# Side-chain substitutions in an antibody Fv against a DUF3861 family protein

The target was a DUF3861 family protein from Hyphomicrobiales, possibly a single domain of it: MSKPVPDKAEVALEYPDKFYVGTFERSSRFEAHLEPSGLALTLERPGAEDVRKSIHLHLHYGLLAAILKEIATGVAALPGDDSLHRDQLREAVTALHDSLRTP

The starting design was an antibody Fv: VH: QVQLLESGGGLVQPGRSLRLSCAASGFNLDYYGMHWVRQPPGKGLEWVSGSFLRGRFQVYADSVKGRFTISRDSAKNSLHLQMNSLRVEDTALYYCAKDANNYYDSSTSHKALDIWGQGTMVTVSS VL: AIRMTQSPSSLSASVGDRVTITCRASQSIDDELNWYQQKPGKAPNLLIYAATSLQSGVPSRFSGSGSGTDFTLTISSLQPEDFATYYCQQDDQVPWTFGGGTKVEIK

Predicted complex (target, then binder):
Amino acid sequence: MSKPVPDKAEVALEYPDKFYVGTFERSSRFEAHLEPSGLALTLERPGAEDVRKSIHLHLHYGLLAAILKEIATGVAALPGDDSLHRDQLREAVTALHDSLRTP
Amino acid sequence: QVQLLESGGGLVQPGRSLRLSCAASGFNLDYYGMHWVRQPPGKGLEWVSGSFLRGRFQVYADSVKGRFTISRDSAKNSLHLQMNSLRVEDTALYYCAKDANNYYDSSTSHKALDIWGQGTMVTVSS
Amino acid sequence: AIRMTQSPSSLSASVGDRVTITCRASQSIDDELNWYQQKPGKAPNLLIYAATSLQSGVPSRFSGSGSGTDFTLTISSLQPEDFATYYCQQDDQVPWTFGGGTKVEIK
Repeated sequence: MSKPVPDKAEVALEYPDKFYVGTFERSSRFEAHLEPSGLALTLERPGAEDVRKSIHLHLHYGLLAAILKEIATGVAALPGDDSLHRDQLREAVTALHDSLRTP
Repeated sequence: QVQLLESGGGLVQPGRSLRLSCAASGFNLDYYGMHWVRQPPGKGLEWVSGSFLRGRFQVYADSVKGRFTISRDSAKNSLHLQMNSLRVEDTALYYCAKDANNYYDSSTSHKALDIWGQGTMVTVSS
Repeated sequence: AIRMTQSPSSLSASVGDRVTITCRASQSIDDELNWYQQKPGKAPNLLIYAATSLQSGVPSRFSGSGSGTDFTLTISSLQPEDFATYYCQQDDQVPWTFGGGTKVEIK
């Protein structure tokens, strides 16, 4: 079930002879769910087929784990007085950690 | 006072190089997409190049790809355009412009060019 | 690249007239369409973004409409300071592209 993007994401794509730069914000939707092999992640700007834009990623568990480790390294770079964003991240990571502990 | 000030234009022969600079004041240019747009004398506007995601992603119009390089200098709060192998058809007034999407402000999202400099003239002739 | 076709290329109108300028994209760009005003010897100035949204500080006589491929800029009551060239521009796909411009002259 897709949900509204709560803030935004900037997306930049480069491939031969084509480029895309765009923003997926509160009118956009996201979906994230686990499959047997990893995380299925979608960002979508809604609309008819000829204007809709969507991004679909399937991150296998090895890559997903590597990304989470890089995030942990980067948390020290967050401003020390930005407790709101630190608390948001802590709450989310705590929920993930607790879920992983309970088979 | 939010402003952009271009410099570095001039008269050069075909095949030569020029480097344009754009000094930003009143805002941090790393927060925004930054662009070069040119206008040949008496003609319309043509987008040339853009720098996005704090300089991690650069794109170019086909007419300048491989010859022009856009870059940022965060310490000086400036945008640059290195123009190599100049051609007569590159003759134009070159504007620096900021788009409106602030990477640190989730309430912004559109990419319209909301702040422009006054331009610096590049003339390429033999 | 997405081609932007503006019409007319020029027009003459009197102070107080309603002026309409059109812009057509070669493919759908949803609402990713901006309008700029450029006076002689000056840089362009943003009027409308996202097809219909008025930029801060722009007089309310300017309005934008349309989505998909067909867009319109309207000046409801032309003023002497509106004598300028107007450009549409899409920011849906790289490269960003501009229309050819519409020169508005006062009779």

Residues are numbered sequentially along each chain. All structures were modeled rather than measured, so every effect on binding is a prediction.

The Fv began across a patch of target strands and neighboring loops. Heavy-chain CDR-H2 lay against the strand residues E10, A12, E14, F19 and V21, while CDR-H3 hydrogen-bonded to K8, E10 and R26. Light-chain E32 and D92 formed salt bridges with target R45 and K53, respectively. Each candidate was built from the incumbent, the best design up to that point.

## Candidate 1: heavy-chain F52->Y and L53->V, light-chain S28->Y

In CDR-H2, F52 rested on target V21 and L53 on E10, while S28 in CDR-L1 only grazed D50 and V51. Following these substitutions, the target was predicted to be bound worse than by the incumbent. The complex could not be modeled reliably, and no single substitution could be blamed.

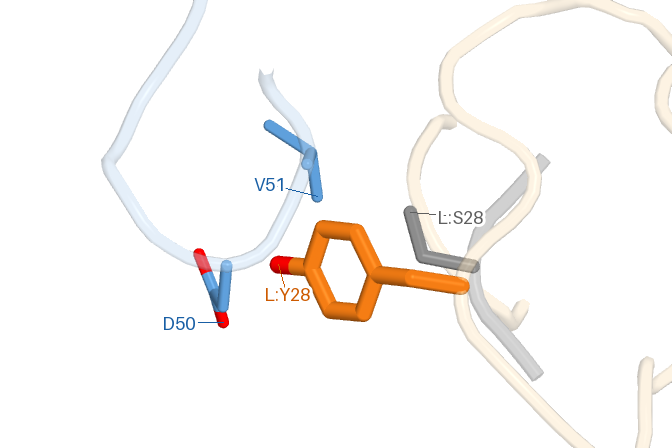
Light-chain S28->Y near target D50 and V51, with the old side chain gray, the new one orange and target residues blue. Throughout, dashed lines are the polar contacts of just the one model drawn; the text counts only contacts that most of the models share.

## Candidate 2: light-chain S28->W

This substitution put a large indole in place of the serine skimming target D50 and V51. With it, the incumbent remained the better predicted binder. No dependable binding geometry emerged. This loop edge may have little room for an aromatic ring, which would also fit the earlier tyrosine.

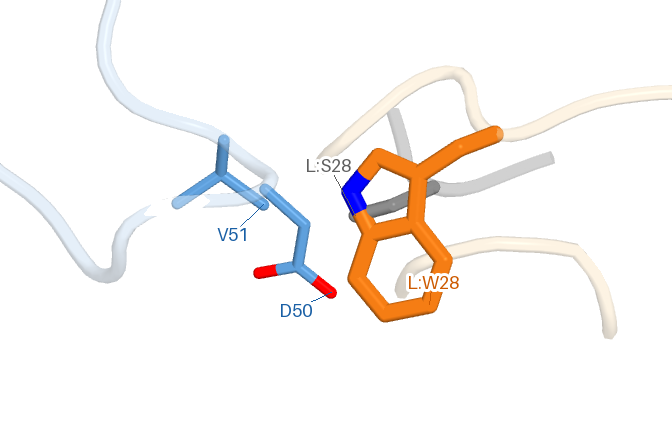
Light-chain S28->W near target D50 and V51.

## Candidate 3: heavy-chain F57->W

F57 in CDR-H2 lay along target A12, L13 and E14. The computed effect of tryptophan on binding, judged against the incumbent, was a reduction. Its contacts were uncertain, but the larger ring system may not have fitted where a phenyl ring met the strand.

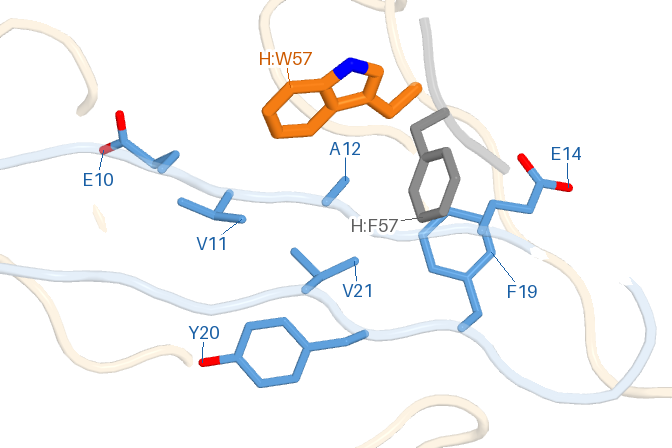
Heavy-chain F57->W with target E10 to A12, E14 and F19 to V21.

## Candidate 4: heavy-chain Y103->H and K111->W, light-chain V94->Q

In CDR-H3, Y103 leaned on target E10, and K111 sat near the like charge of R45. V94 in CDR-L3 touched F19 and V21. The variant was predicted to bind about equally and was not kept.

H103 added a hydrogen bond to E10, and W111 covered target V21, G22 and T23. Q94 kept valine's contacts and hydrogen-bonded to the V21 backbone. Burying polar groups costs hydration, which may have offset these gains.

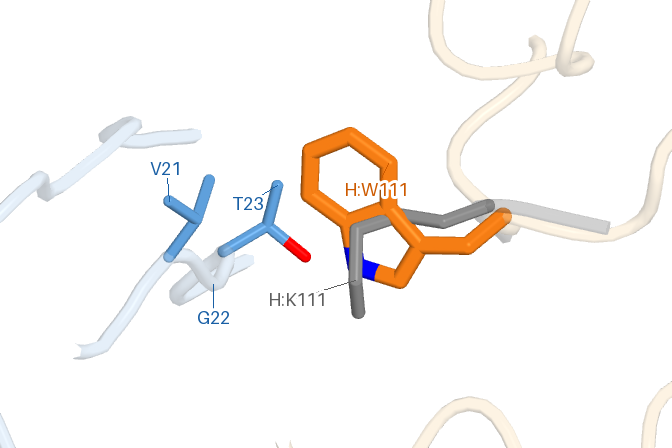
Heavy-chain K111->W with target V21, G22 and T23.

## Candidate 5: heavy-chain D105->E and T108->N

Both CDR-H3 residues made backbone hydrogen bonds with target K8, and T108 also bonded through its side chain. After the two substitutions, modeled binding was weaker than the incumbent's. The Fv could not be placed with confidence. Either longer side chain might have disturbed the loop shape that held K8.

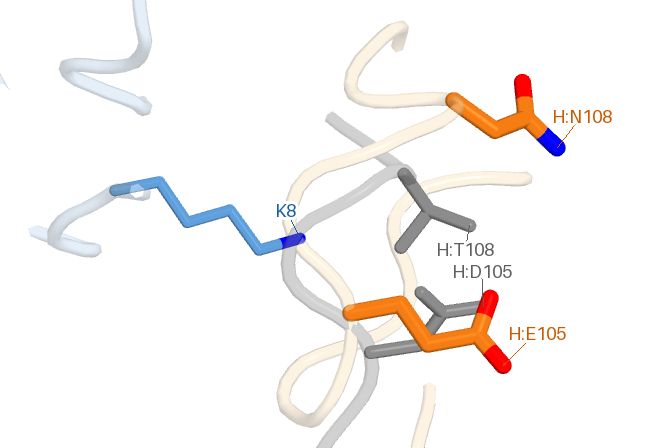
Heavy-chain D105->E and T108->N around target K8.

## Candidate 6: heavy-chain V59->K and T108->S, light-chain D92->E

V59 in CDR-H2 touched target F19, T108 bonded to K8, and D92 in CDR-L3 paired with K53. With these substitutions, the incumbent was predicted to be outperformed, and all three were carried forward.

K59 stayed against F19 and gained a salt bridge with target E14. E92 kept the K53 bridge and reached target Y20, while S108 retained only the backbone bond to K8. Heavy-chain F52 and F57 now also met F19. Lysine and glutamate can lay their methylenes against a ring while pairing their charged tips, a plausible advantage here, although no substitution was tested alone.

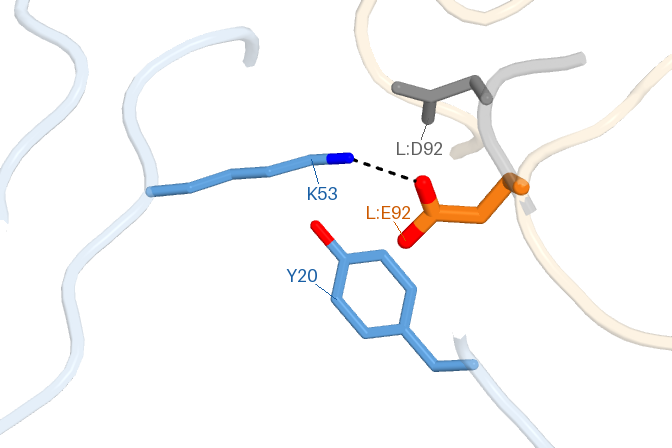
Light-chain D92->E with target Y20 and K53.

## Candidate 7: heavy-chain L53->R, light-chain V94->E

L53 lay against target E10, and V94 both touched F19 and shared a backbone hydrogen bond with it. The predicted effect on binding was a large reduction from the incumbent. No trustworthy arrangement was found. Both substitutions put charge into nonpolar packing positions, and either could have been costly, despite the nearby acid available to arginine.

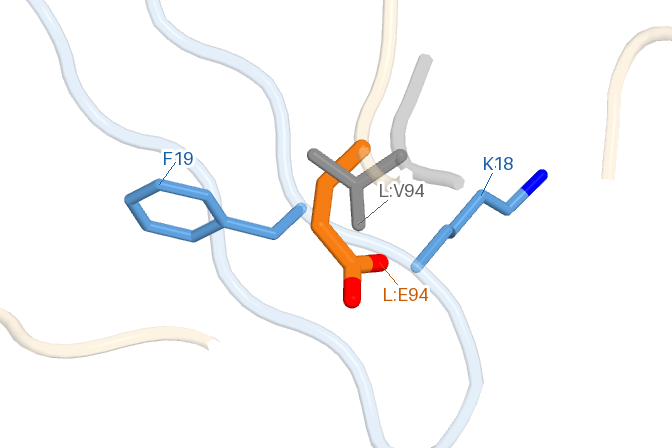
Light-chain V94->E near target K18 and F19.

## Candidate 8: heavy-chain S107->D

S107 in CDR-H3 had no persistent target contact. In the model, the aspartate variant bound about as well as the incumbent, which stayed. D107 formed a salt bridge with target R26, but heavy-chain N101 lost its hydrogen bond to E10, and S106 and S109 lost contacts with K8. The exchange apparently canceled out.

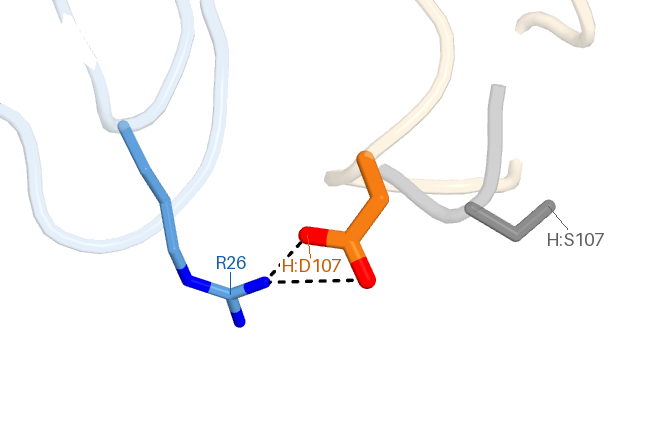
Heavy-chain S107->D with target R26.

## Candidate 9: heavy-chain R54->N, light-chain Q93->D

R54 in CDR-H2 made no lasting contact, while Q93 in CDR-L3 rested against target K18. Following these substitutions, the target was expected to be bound better than by the incumbent, and both were kept.

N54 remained disengaged. D93 stayed against K18 and hydrogen-bonded to the F19 backbone. Light-chain E92 gained a salt bridge with K18, and E32 a hydrogen bond to Y20. Heavy-chain L53 reached V21, while Y103 left E10. A closer fit along the K18 to V21 strand may explain the gain, though the substitutions' shares were unresolved.

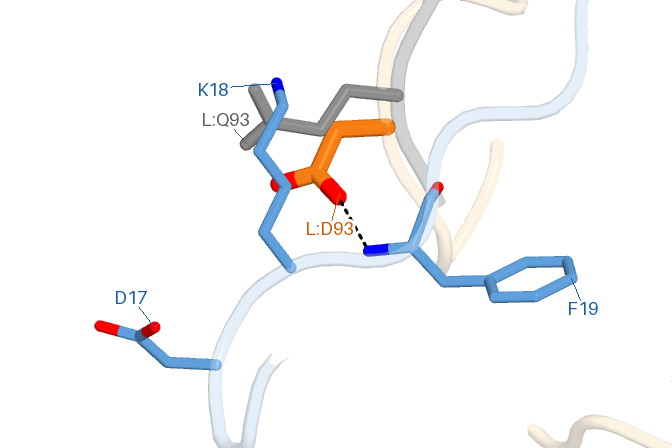
Light-chain Q93->D with target D17, K18 and F19.

## Candidate 10: light-chain D30->A

By this stage, D30 in CDR-L1 formed a salt bridge with target K53. With alanine there, the incumbent was surpassed in predicted binding, and the substitution was carried forward.

A30 gave up the bridge and settled against target V51. Light-chain E92 already paired with K53, so the aspartate may have been redundant. A methyl group also suits valine, and removing a charge may have eased repulsion among the neighboring light-chain acids.

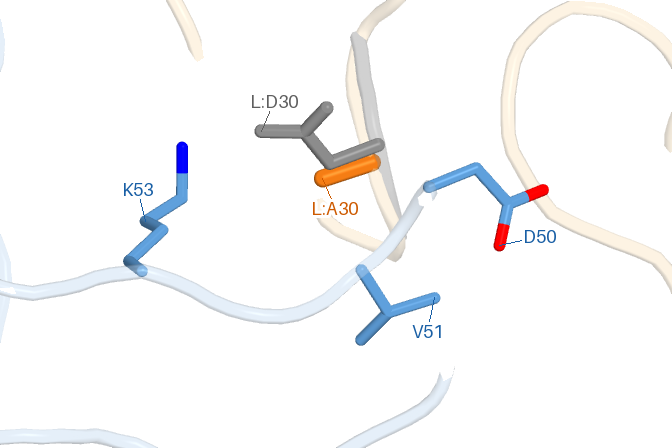
Light-chain D30->A with target D50, V51 and K53.

## Candidate 11: heavy-chain S107->D

The substitution was repeated on the updated incumbent, where S107 still lacked a stable partner. Its computed effect on binding was neutral, and it was not adopted. D107 again paired with target R26. Heavy-chain S106 and S108 gained hydrogen bonds to R26 and K8, respectively, while S106 stopped resting on K8. The salt bridge may have done little more than repay the cost of desolvating its charges.

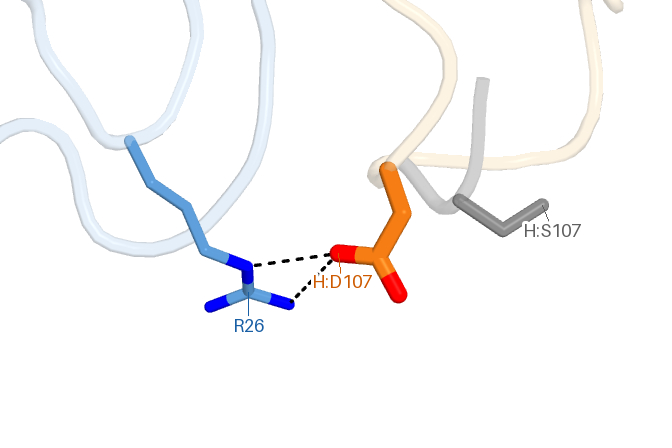
Heavy-chain S107->D beside target R26.

## Candidate 12: heavy-chain F57->L, light-chain E92->S and D93->S

F57 spanned target A12, E14 and F19. E92 bridged K18 and K53 and touched Y20, while D93 met K18 and the F19 backbone. The variant was predicted to bind far worse than the incumbent. Its interface could not be established, but losing an aromatic ring and the acids facing the target's lysines plausibly weakened both chains' hold.

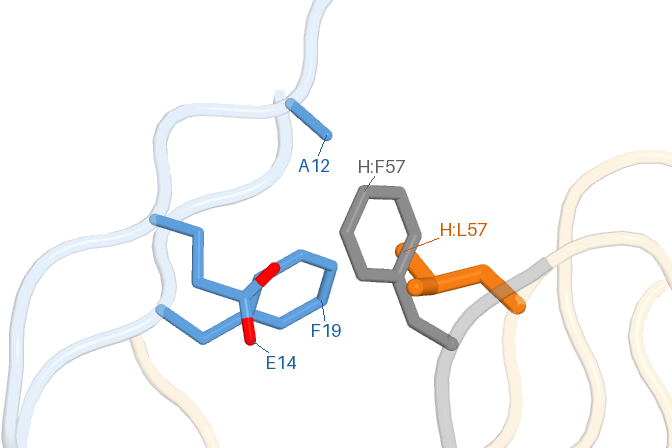
Heavy-chain F57->L near target A12, E14 and F19.

## Candidate 13: light-chain T52->S

T52 in CDR-L2 had no regular contact with the target. After the substitution, modeled binding equaled that of the incumbent, which was retained. S52 was likewise unengaged, so the missing methyl probably mattered little. Elsewhere, heavy-chain S106 gained a hydrogen bond to target R26, and S109 slipped off E25.

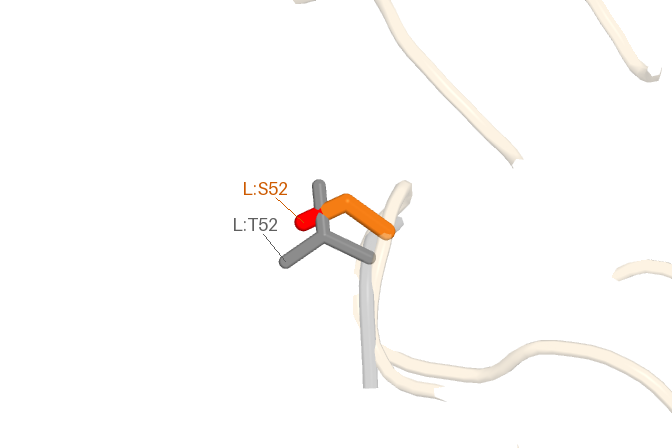
Light-chain T52->S, with no target residue close enough to be drawn.

## Candidate 14: heavy-chain N101->F

N101 in CDR-H3 hydrogen-bonded to target K8 and E10. With phenylalanine, the incumbent was matched in predicted binding and stayed in place. F101 spread over target E10, V21, G22 and T23. Heavy-chain S107 to S109 gained hydrogen bonds to K8 and E25 but lost others to K8 and T23. Nonpolar packing seemed to substitute evenly for polar bonding.

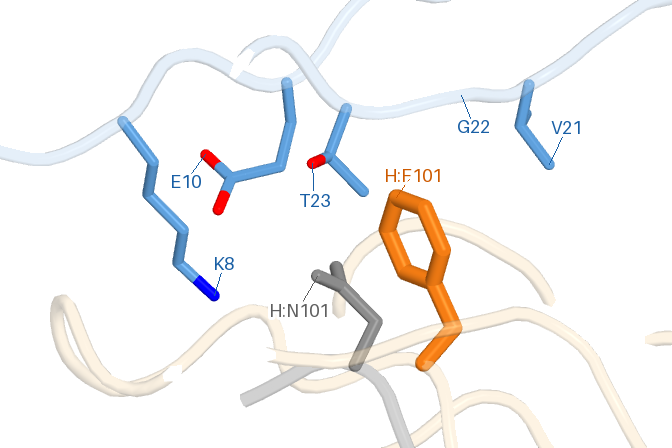
Heavy-chain N101->F with target K8, E10 and V21 to T23.

## Candidate 15: heavy-chain F57->L

This time only the phenylalanine covering target A12, E14 and F19 was replaced. The predicted effect on binding, judged against the incumbent, was a reduction. L57 reached only F19, and heavy-chain L53 lost V21. Leucine was apparently too small, as tryptophan may have been too large. The steeper decline in candidate 12 suggested that its light-chain serines had added a cost.

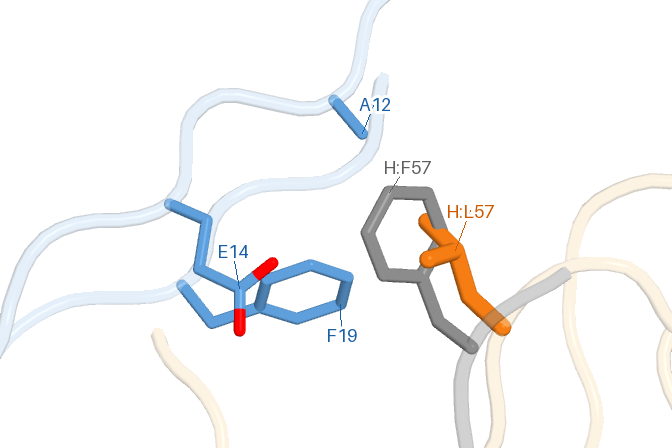
Heavy-chain F57->L with target A12, E14 and F19.

## The final design

Candidate 10 was the best overall: VH: QVQLLESGGGLVQPGRSLRLSCAASGFNLDYYGMHWVRQPPGKGLEWVSGSFLNGRFQKYADSVKGRFTISRDSAKNSLHLQMNSLRVEDTALYYCAKDANNYYDSSSSHKALDIWGQGTMVTVSS VL: AIRMTQSPSSLSASVGDRVTITCRASQSIADELNWYQQKPGKAPNLLIYAATSLQSGVPSRFSGSGSGTDFTLTISSLQPEDFATYYCQQDEDVPWTFGGGTKVEIK

It carried heavy-chain R54->N, V59->K and T108->S, and light-chain D30->A, D92->E and Q93->D. It was predicted to bind far better than the starting design, with moderate confidence in the modeled interface.

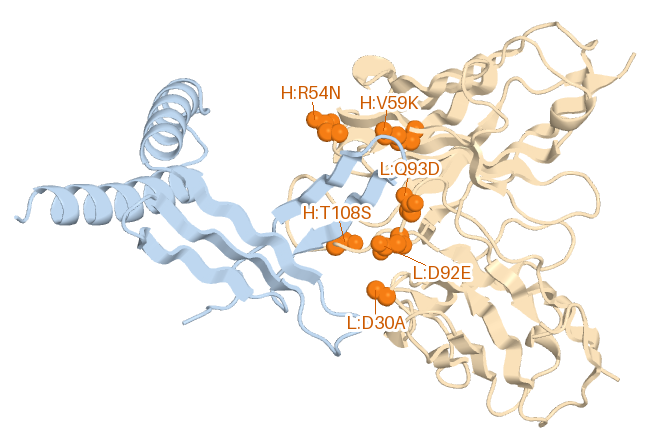
The final complex, with the target pale blue, the binder pale orange and side chains that differ from the start as orange spheres.

## What this target wants from a binder

The predictions favored nonpolar coverage of the strands around target A12, F19 and V21, supplied by heavy-chain F52, L53 and F57 and light-chain V94. At heavy-chain 57, phenylalanine beat both a larger and a smaller side chain.

Around that core, the preferred designs had complementary charges: heavy-chain K59 for target E14, light-chain E92 and D93 by K18, E92 also for K53, and light-chain D31 and E32 for R45. Small, nonpolar alanine suited light-chain 30, beside target V51. CDR-H3 held target K8 largely through backbone hydrogen bonds from short polar residues.

The predictions argued against bulky aromatics at light-chain 28. Less certainly, since the substitutions came in groups, they disfavored charges at heavy-chain 53 and light-chain 94, longer side chains at heavy-chain 105 and 108, and removal of the CDR-L3 acids. Extra CDR-H3 contacts, whether a salt bridge to target R26 or a ring over V21 to T23, brought no predicted gain.